# An antibody Fv against an anti-sigma factor antagonist

## The sequences and the site

The target, an anti-sigma factor antagonist from Methanomicrobiales: MSELLNITTQTSGGVTIVDVSGRMDASTSRDVESALNTLIDAGSLKIVFNGKELTYISSSGLRVILSSLKRLRQIGGELALAALQPAPLEVIRMTGFDRIFTIYESAELAVTTLTV

The starting antibody Fv: VH: DVQLQESGPSLVKPSQTLSLTCSVTGDTDEVALWSWIRKFPGNRLEYMGYVIEDGNTNYNPSLKSRISITRDTSKNQYYLDLNSVTTEDTATYYCANGYNFYWGQGTLVTVSA VL: DIVLTQSPATLSVTPGNSVSLSCRASQSIDQWLHWYQQKSHESPRLLIKYASQSVSGIPSRFSGSGSGTDFTLSINSVETEDFGMYFCQQSEQLPLTFGGGTKLEIK

The site combined loop residues D25, A26 and Y56 to S58 with helical surfaces around S59 to R63 and P86 to F97. The heavy chain initially reached across from A26 to T95, while the light chain covered P86 to M94.

Binder residues carry H: or L: for the heavy or light chain, target residues have no prefix, and numbering is sequential along each chain. All structures and binding outcomes described here came from computational prediction, not from measurement.

## The heavy-chain loops

With H:E30A, H:V31A and H:G98L, the first mutant was predicted to bind the target more avidly than the starting design. In CDR-H1, alanine at H:30 gave up the salt bridge to R23 and the packing on Y56. However, the hydrogen bonds from H:30 to Y56 and H:31 to S59 survived, since they used the binder's backbone. H:L98 in CDR-H3 brushed E90, while L:W32 lost its packing on R93. The contacts did not explain the gain, though smaller side chains may have seated CDR-H1 more comfortably. All three edits were carried forward.

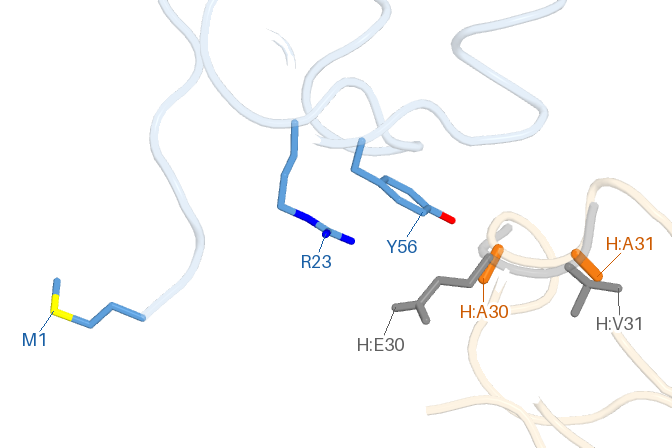
H:E30A and H:V31A near M1, R23 and Y56, with old side chains in gray, new ones in orange and target residues in blue. Here and below, any dashes link polar atoms that lie close in one sampled model; the text goes by what most predictions agree on, which may be fewer bonds.

When the binder was edited by H:Y50Q, H:I52T and H:D54G, all in CDR-H2, it was expected to bind less strongly than the best design so far. H:Y50 had hydrogen-bonded to the backbone of M94, which the shorter glutamine only grazed. Threonine at H:52 still packed on T95, and H:54 had no steady contact in either form. H:Y99 gained packing on M94 but lost Y56, A87 and its bond to the I57 backbone, suggesting that the disturbance spread to CDR-H3. The edits were dropped.

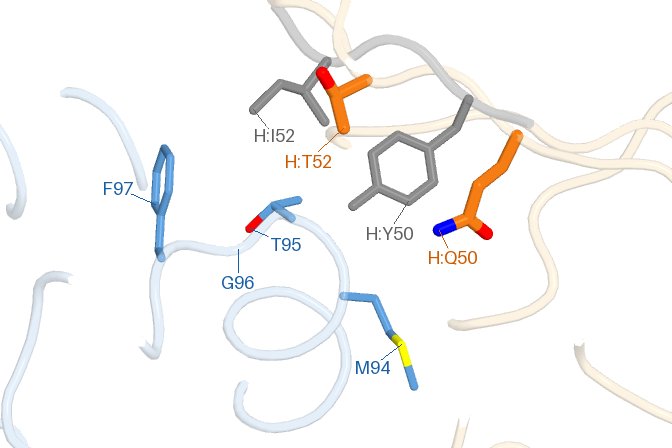
H:Y50Q and H:I52T beside M94, T95, G96 and F97.

## CDR-H2 and the light chain along the helices

The next mutant carried L:Q31W and L:Y50R, and it was modelled as a looser binder than the best design so far. Tryptophan in CDR-L1 lost the glutamine's faint touch on P86. Arginine in CDR-L2 still packed on P86 and A87, but exchanged the tyrosine's packing and hydrogen bond on E90 for a salt bridge. That charge pair may have been a poor substitute for a rigid ring lying against the helix. Neither edit was kept.

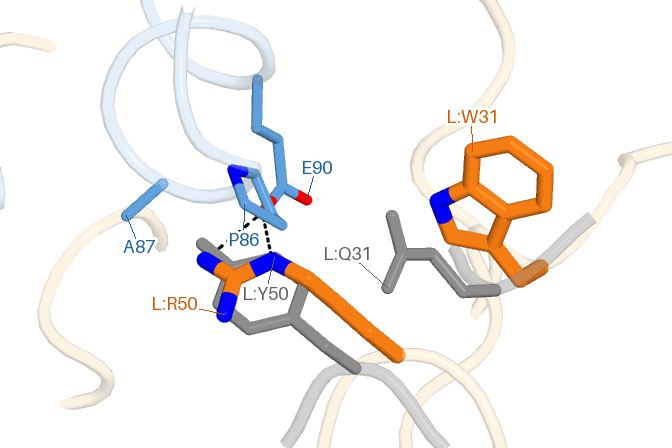
L:Y50R and L:Q31W with P86, A87 and E90.

For the H:I52D and H:E53D mutant, predicted affinity fell sharply relative to the best design so far. H:I52 had packed on T95, while H:E53 had hydrogen-bonded to S59 and formed a salt bridge with R63. The mutant had no reliable pose, so its contacts were unknown. Plausibly, aspartate brought charge into a largely nonpolar patch at H:52 and lacked reach at H:53. The pair was discarded.

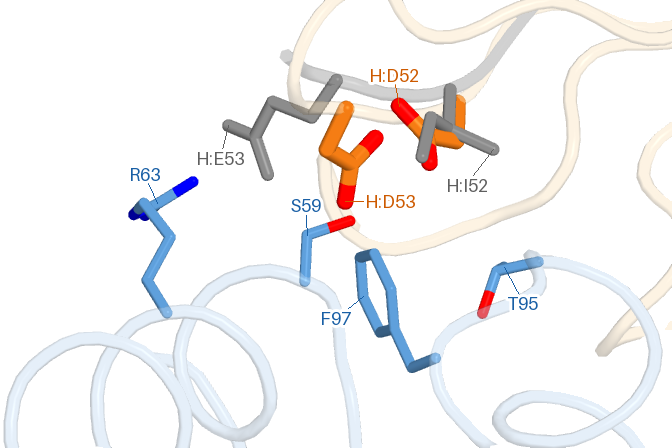
H:E53D and H:I52D, laid onto the earlier design's pose, with S59, R63, T95 and F97.

Against the best design so far, the H:I52F and L:W32S mutant lost heavily on computed affinity. Phenylalanine kept T95 and also reached L62, but serine in CDR-L1 abandoned the tryptophan's packing on P86, L89 and E90. Hydrogen bonds from L:H34 to E90, L:E92 to R93 and H:D29 to S59 also disappeared. Removing the broad indole ring probably loosened the light chain's hold, although crowding by phenylalanine could have contributed. Both edits were set aside.

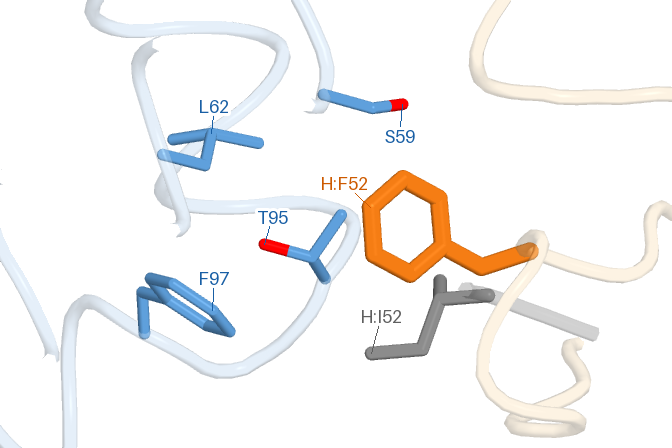
H:I52F among S59, L62, T95 and F97.

With H:L33V, L:Y50F and L:L96E, the binder was predicted to bind far less avidly, and its pose shifted. H:L33 had packed on M94 and L:L96 had grazed it; their replacements merely brushed G96 and R99, respectively. Phenylalanine at L:50, lacking the hydroxyl that had bonded to E90, left P86, A87 and E90 for M94. H:D29 gained a salt bridge to R63 and L:W32 packed on R93, but H:A30 lost Y56, and H:Y99 lost I57 and A87. Weakening the holds on E90 and M94 together may have let the binder slide. None of these edits was retained.

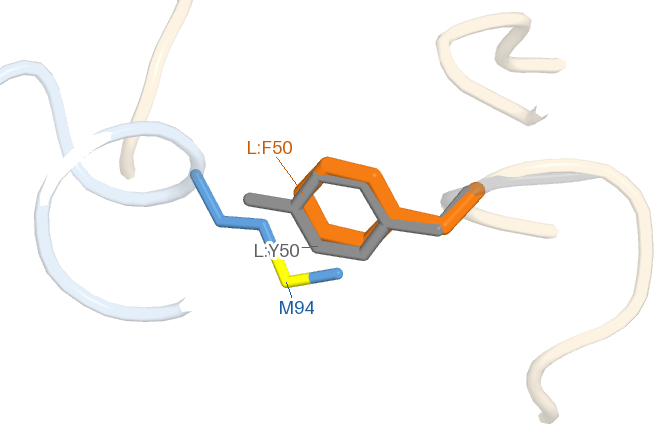
L:Y50F near M94, with the old binder laid onto the new pose.

Edited by H:Y50T and H:E53Y, the binder was expected to bind less strongly than the best design so far. Threonine made no steady contact in place of the bond to the M94 backbone. Tyrosine at H:53 packed on S59, L62, R63 and F97, but gave up the glutamate's hydrogen bond and salt bridge. The bonds from H:D29 to S59, H:N100 to Y56 and L:H34 to E90 went too. Broader packing apparently did not repay these polar losses, and the mutant was left behind.

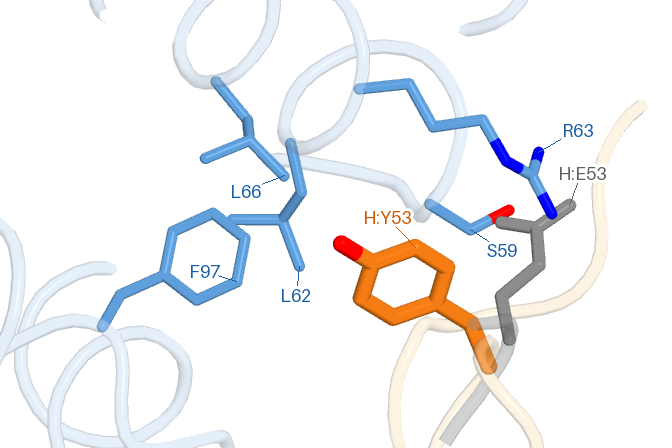
H:E53Y with S59, L62, R63, L66 and F97.

## Around E90, Y56 and the serines

The mutant combining H:D54N and H:F101K was modelled as a tighter binder than the best design so far. Neither original residue had made steady contact. Lysine in CDR-H3 now formed a salt bridge with E90, asparagine lightly touched F97, and the backbone hydrogen bond of H:A30 moved from Y56 to S59. The lysine was the likelier contributor, though it was not tested alone: unlike L:Y50R, it supplied a positive charge without replacing an existing partner of E90. Both edits were carried forward.

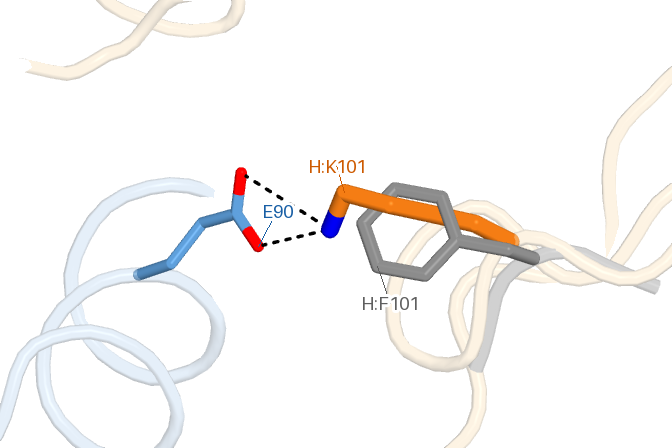
H:F101K beside E90.

For the H:D29Y and L:Y50G mutant, predicted affinity dropped steeply, and no dependable pose emerged. H:D29 had packed on A26 and hydrogen-bonded to S58, S60 and the backbones of A26, S59 and S60. A compact carboxylate suits such a cluster of hydroxyl and amide groups, whereas tyrosine was probably too bulky. Glycine meanwhile removed the ring that had covered P86, A87 and E90. The best design so far stayed unchanged.

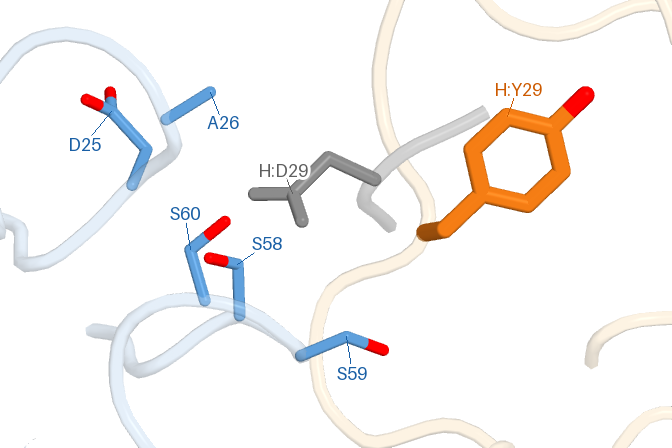
H:D29Y, laid onto the earlier design's pose, with D25, A26, S58, S59 and S60.

Against the best design so far, the H:N100I and L:Q53S mutant won on computed affinity. Isoleucine in CDR-H3 replaced a hydrogen bond to Y56 with only a glancing contact. Serine in CDR-L2 lost the glutamine's slight touch on P86, and H:I52 stopped packing on F97. These losses offered no explanation for the gain, but they suggested that the contacts were dispensable. Both edits were kept.

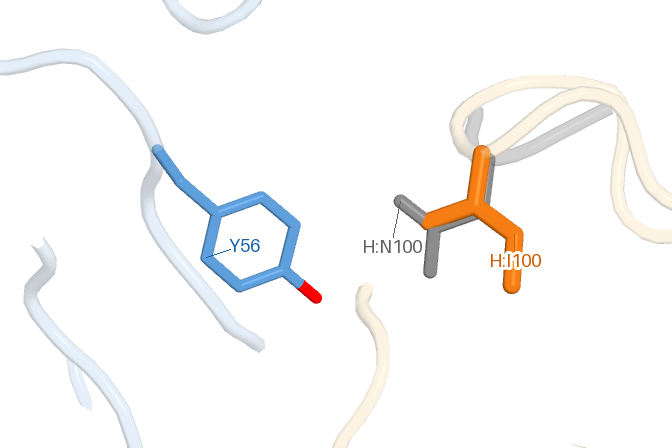
H:N100I next to Y56.

## From S58 across to R93 and M94

With H:A31I and H:E53K, the binder was predicted to bind much less avidly than the best design so far. H:A31 had packed on S58, whereas isoleucine only skimmed Y56 and S59. H:E53, by then packing on and hydrogen-bonding to S59, became a lysine that scarcely reached it, and L:L94 lost its packing on M94. A branched side chain may have crowded H:31, while lysine may have been repelled by nearby R63. The edits were dropped.

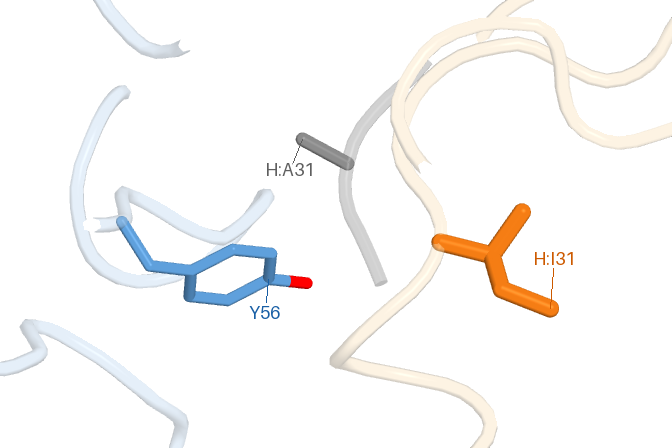
H:A31I near Y56, with the old binder laid onto the new pose.

Once edited by H:D29R and H:A31L, the binder was expected to bind far less strongly. The pose shifted and neither new residue made steady contact, so the aspartate's network around A26 and S58 to S60 vanished along with the alanine's packing on S58. Arginine cannot accept hydrogen bonds as a carboxylate does, and leucine, like isoleucine, may have been too large here. Neither edit was adopted.

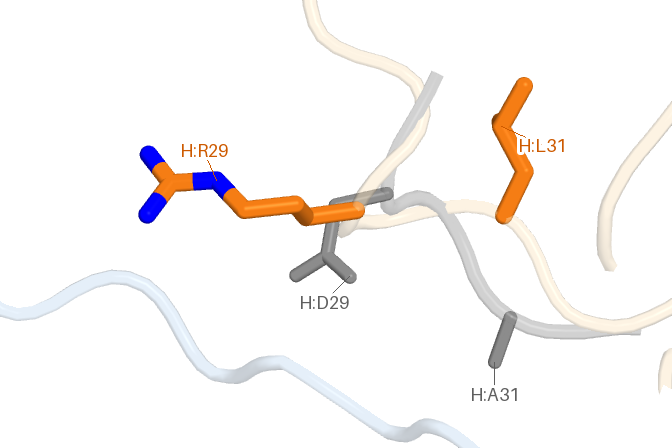
H:D29R and H:A31L, with the old binder laid onto the new pose and no target residue near enough to draw.

The mutant with H:L33R and L:L94G was modelled as a much looser binder than the best design so far, with no trustworthy pose. Both leucines, one in CDR-H1 and one in CDR-L3, had packed on M94. Replacing them with a charge and a gap presumably deprived that methionine of its nonpolar surroundings. The leucines stayed.

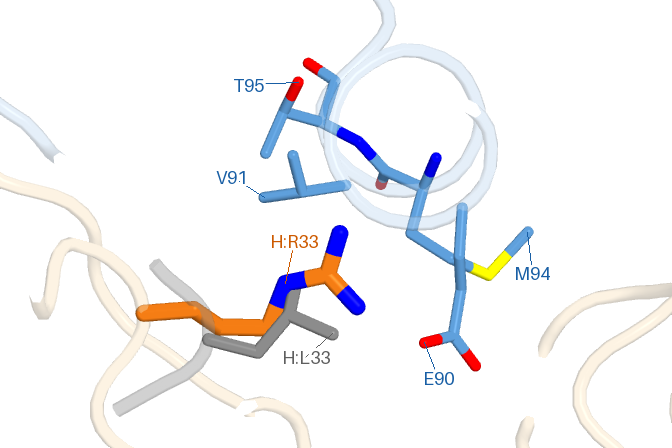
H:L33R, laid onto the earlier design's pose, with E90, V91, M94 and T95.

For the H:L98M, L:H34R and L:E92V mutant, predicted affinity fell far below that of the best design so far, and the pose was uncertain. H:L98 had only brushed E90, but L:H34 had hydrogen-bonded to it, and L:E92 had held R93 through a salt bridge and a backbone hydrogen bond. Valine could not form that salt bridge, and arginine may have been too long for the histidine's space. All three edits were discarded.

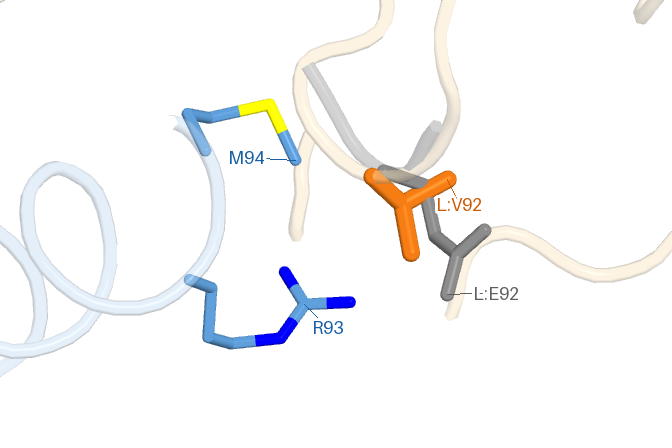
L:E92V, laid onto the earlier design's pose, with R93 and M94.

Against the best design so far, the H:D29Y, H:Y50S and L:W32V mutant lost by a wide margin on computed affinity and gave no credible pose. The edits removed the carboxylate by A26, S58 and S60, the tyrosine bonded to the M94 backbone, and the indole lying on P86, L89, E90 and R93. Disturbing such widely spaced holds probably left too little to orient the binder. These edits were not kept.

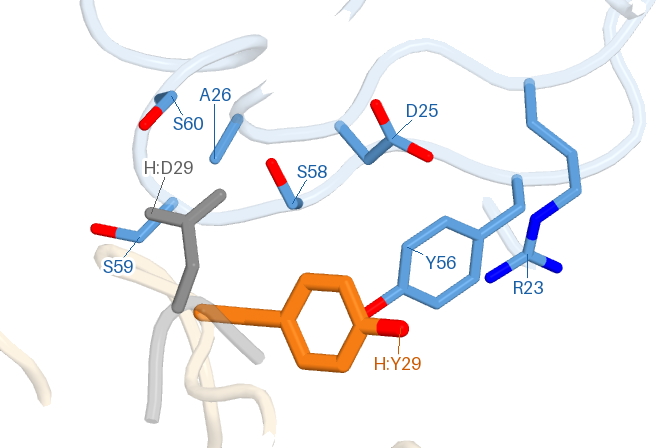
H:D29Y, laid onto the earlier design's pose, with R23, D25, A26, Y56, S58, S59 and S60.

## What the target wanted from a binder

The best design overall carried H:E30A, H:V31A, H:D54N, H:G98L, H:N100I, H:F101K and L:Q53S. It was predicted to bind far more strongly than the start, with a confidently modelled interface.

Its sequence: VH: DVQLQESGPSLVKPSQTLSLTCSVTGDTDAAALWSWIRKFPGNRLEYMGYVIENGNTNYNPSLKSRISITRDTSKNQYYLDLNSVTTEDTATYYCANLYIKYWGQGTLVTVSA VL: DIVLTQSPATLSVTPGNSVSLSCRASQSIDQWLHWYQQKSHESPRLLIKYASSSVSGIPSRFSGSGSGTDFTLSINSVETEDFGMYFCQQSEQLPLTFGGGTKLEIK

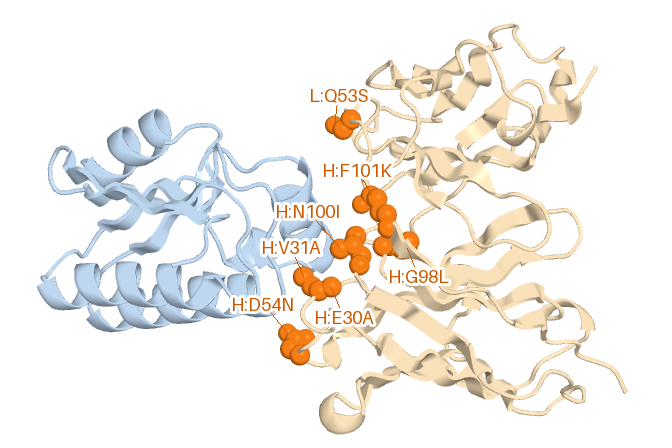
The final complex, with the target in pale blue, the binder in pale orange and side chains that differ from the start as orange spheres.

Because edits always came in groups, the preferences at single positions remained inferences. Around A26 and S58 to S60, the predictions favored a compact carboxylate at H:29, alanines at H:30 and H:31, and glutamate at H:53. Around M94 and T95, they favored leucines at H:33 and L:94, isoleucine at H:52, and a tyrosine at H:50 that reached the target's backbone.

Along the helix from P86, the favored design laid the aromatic rings of L:W32 and L:Y50 against the target, while H:Y99 spanned Y56, I57, A87 and V91. E90 took hydrogen bonds from L:H34, L:Y50 and L:S91 and a salt bridge from H:K101, and R93 paired with L:E92.

The predictions argued against bulk at H:29 and H:31, charge in the nonpolar packing around M94 and T95, and replacing L:W32 or either Y50. They favored keeping those holds and adding a complementary charge from a position that had made no steady contact.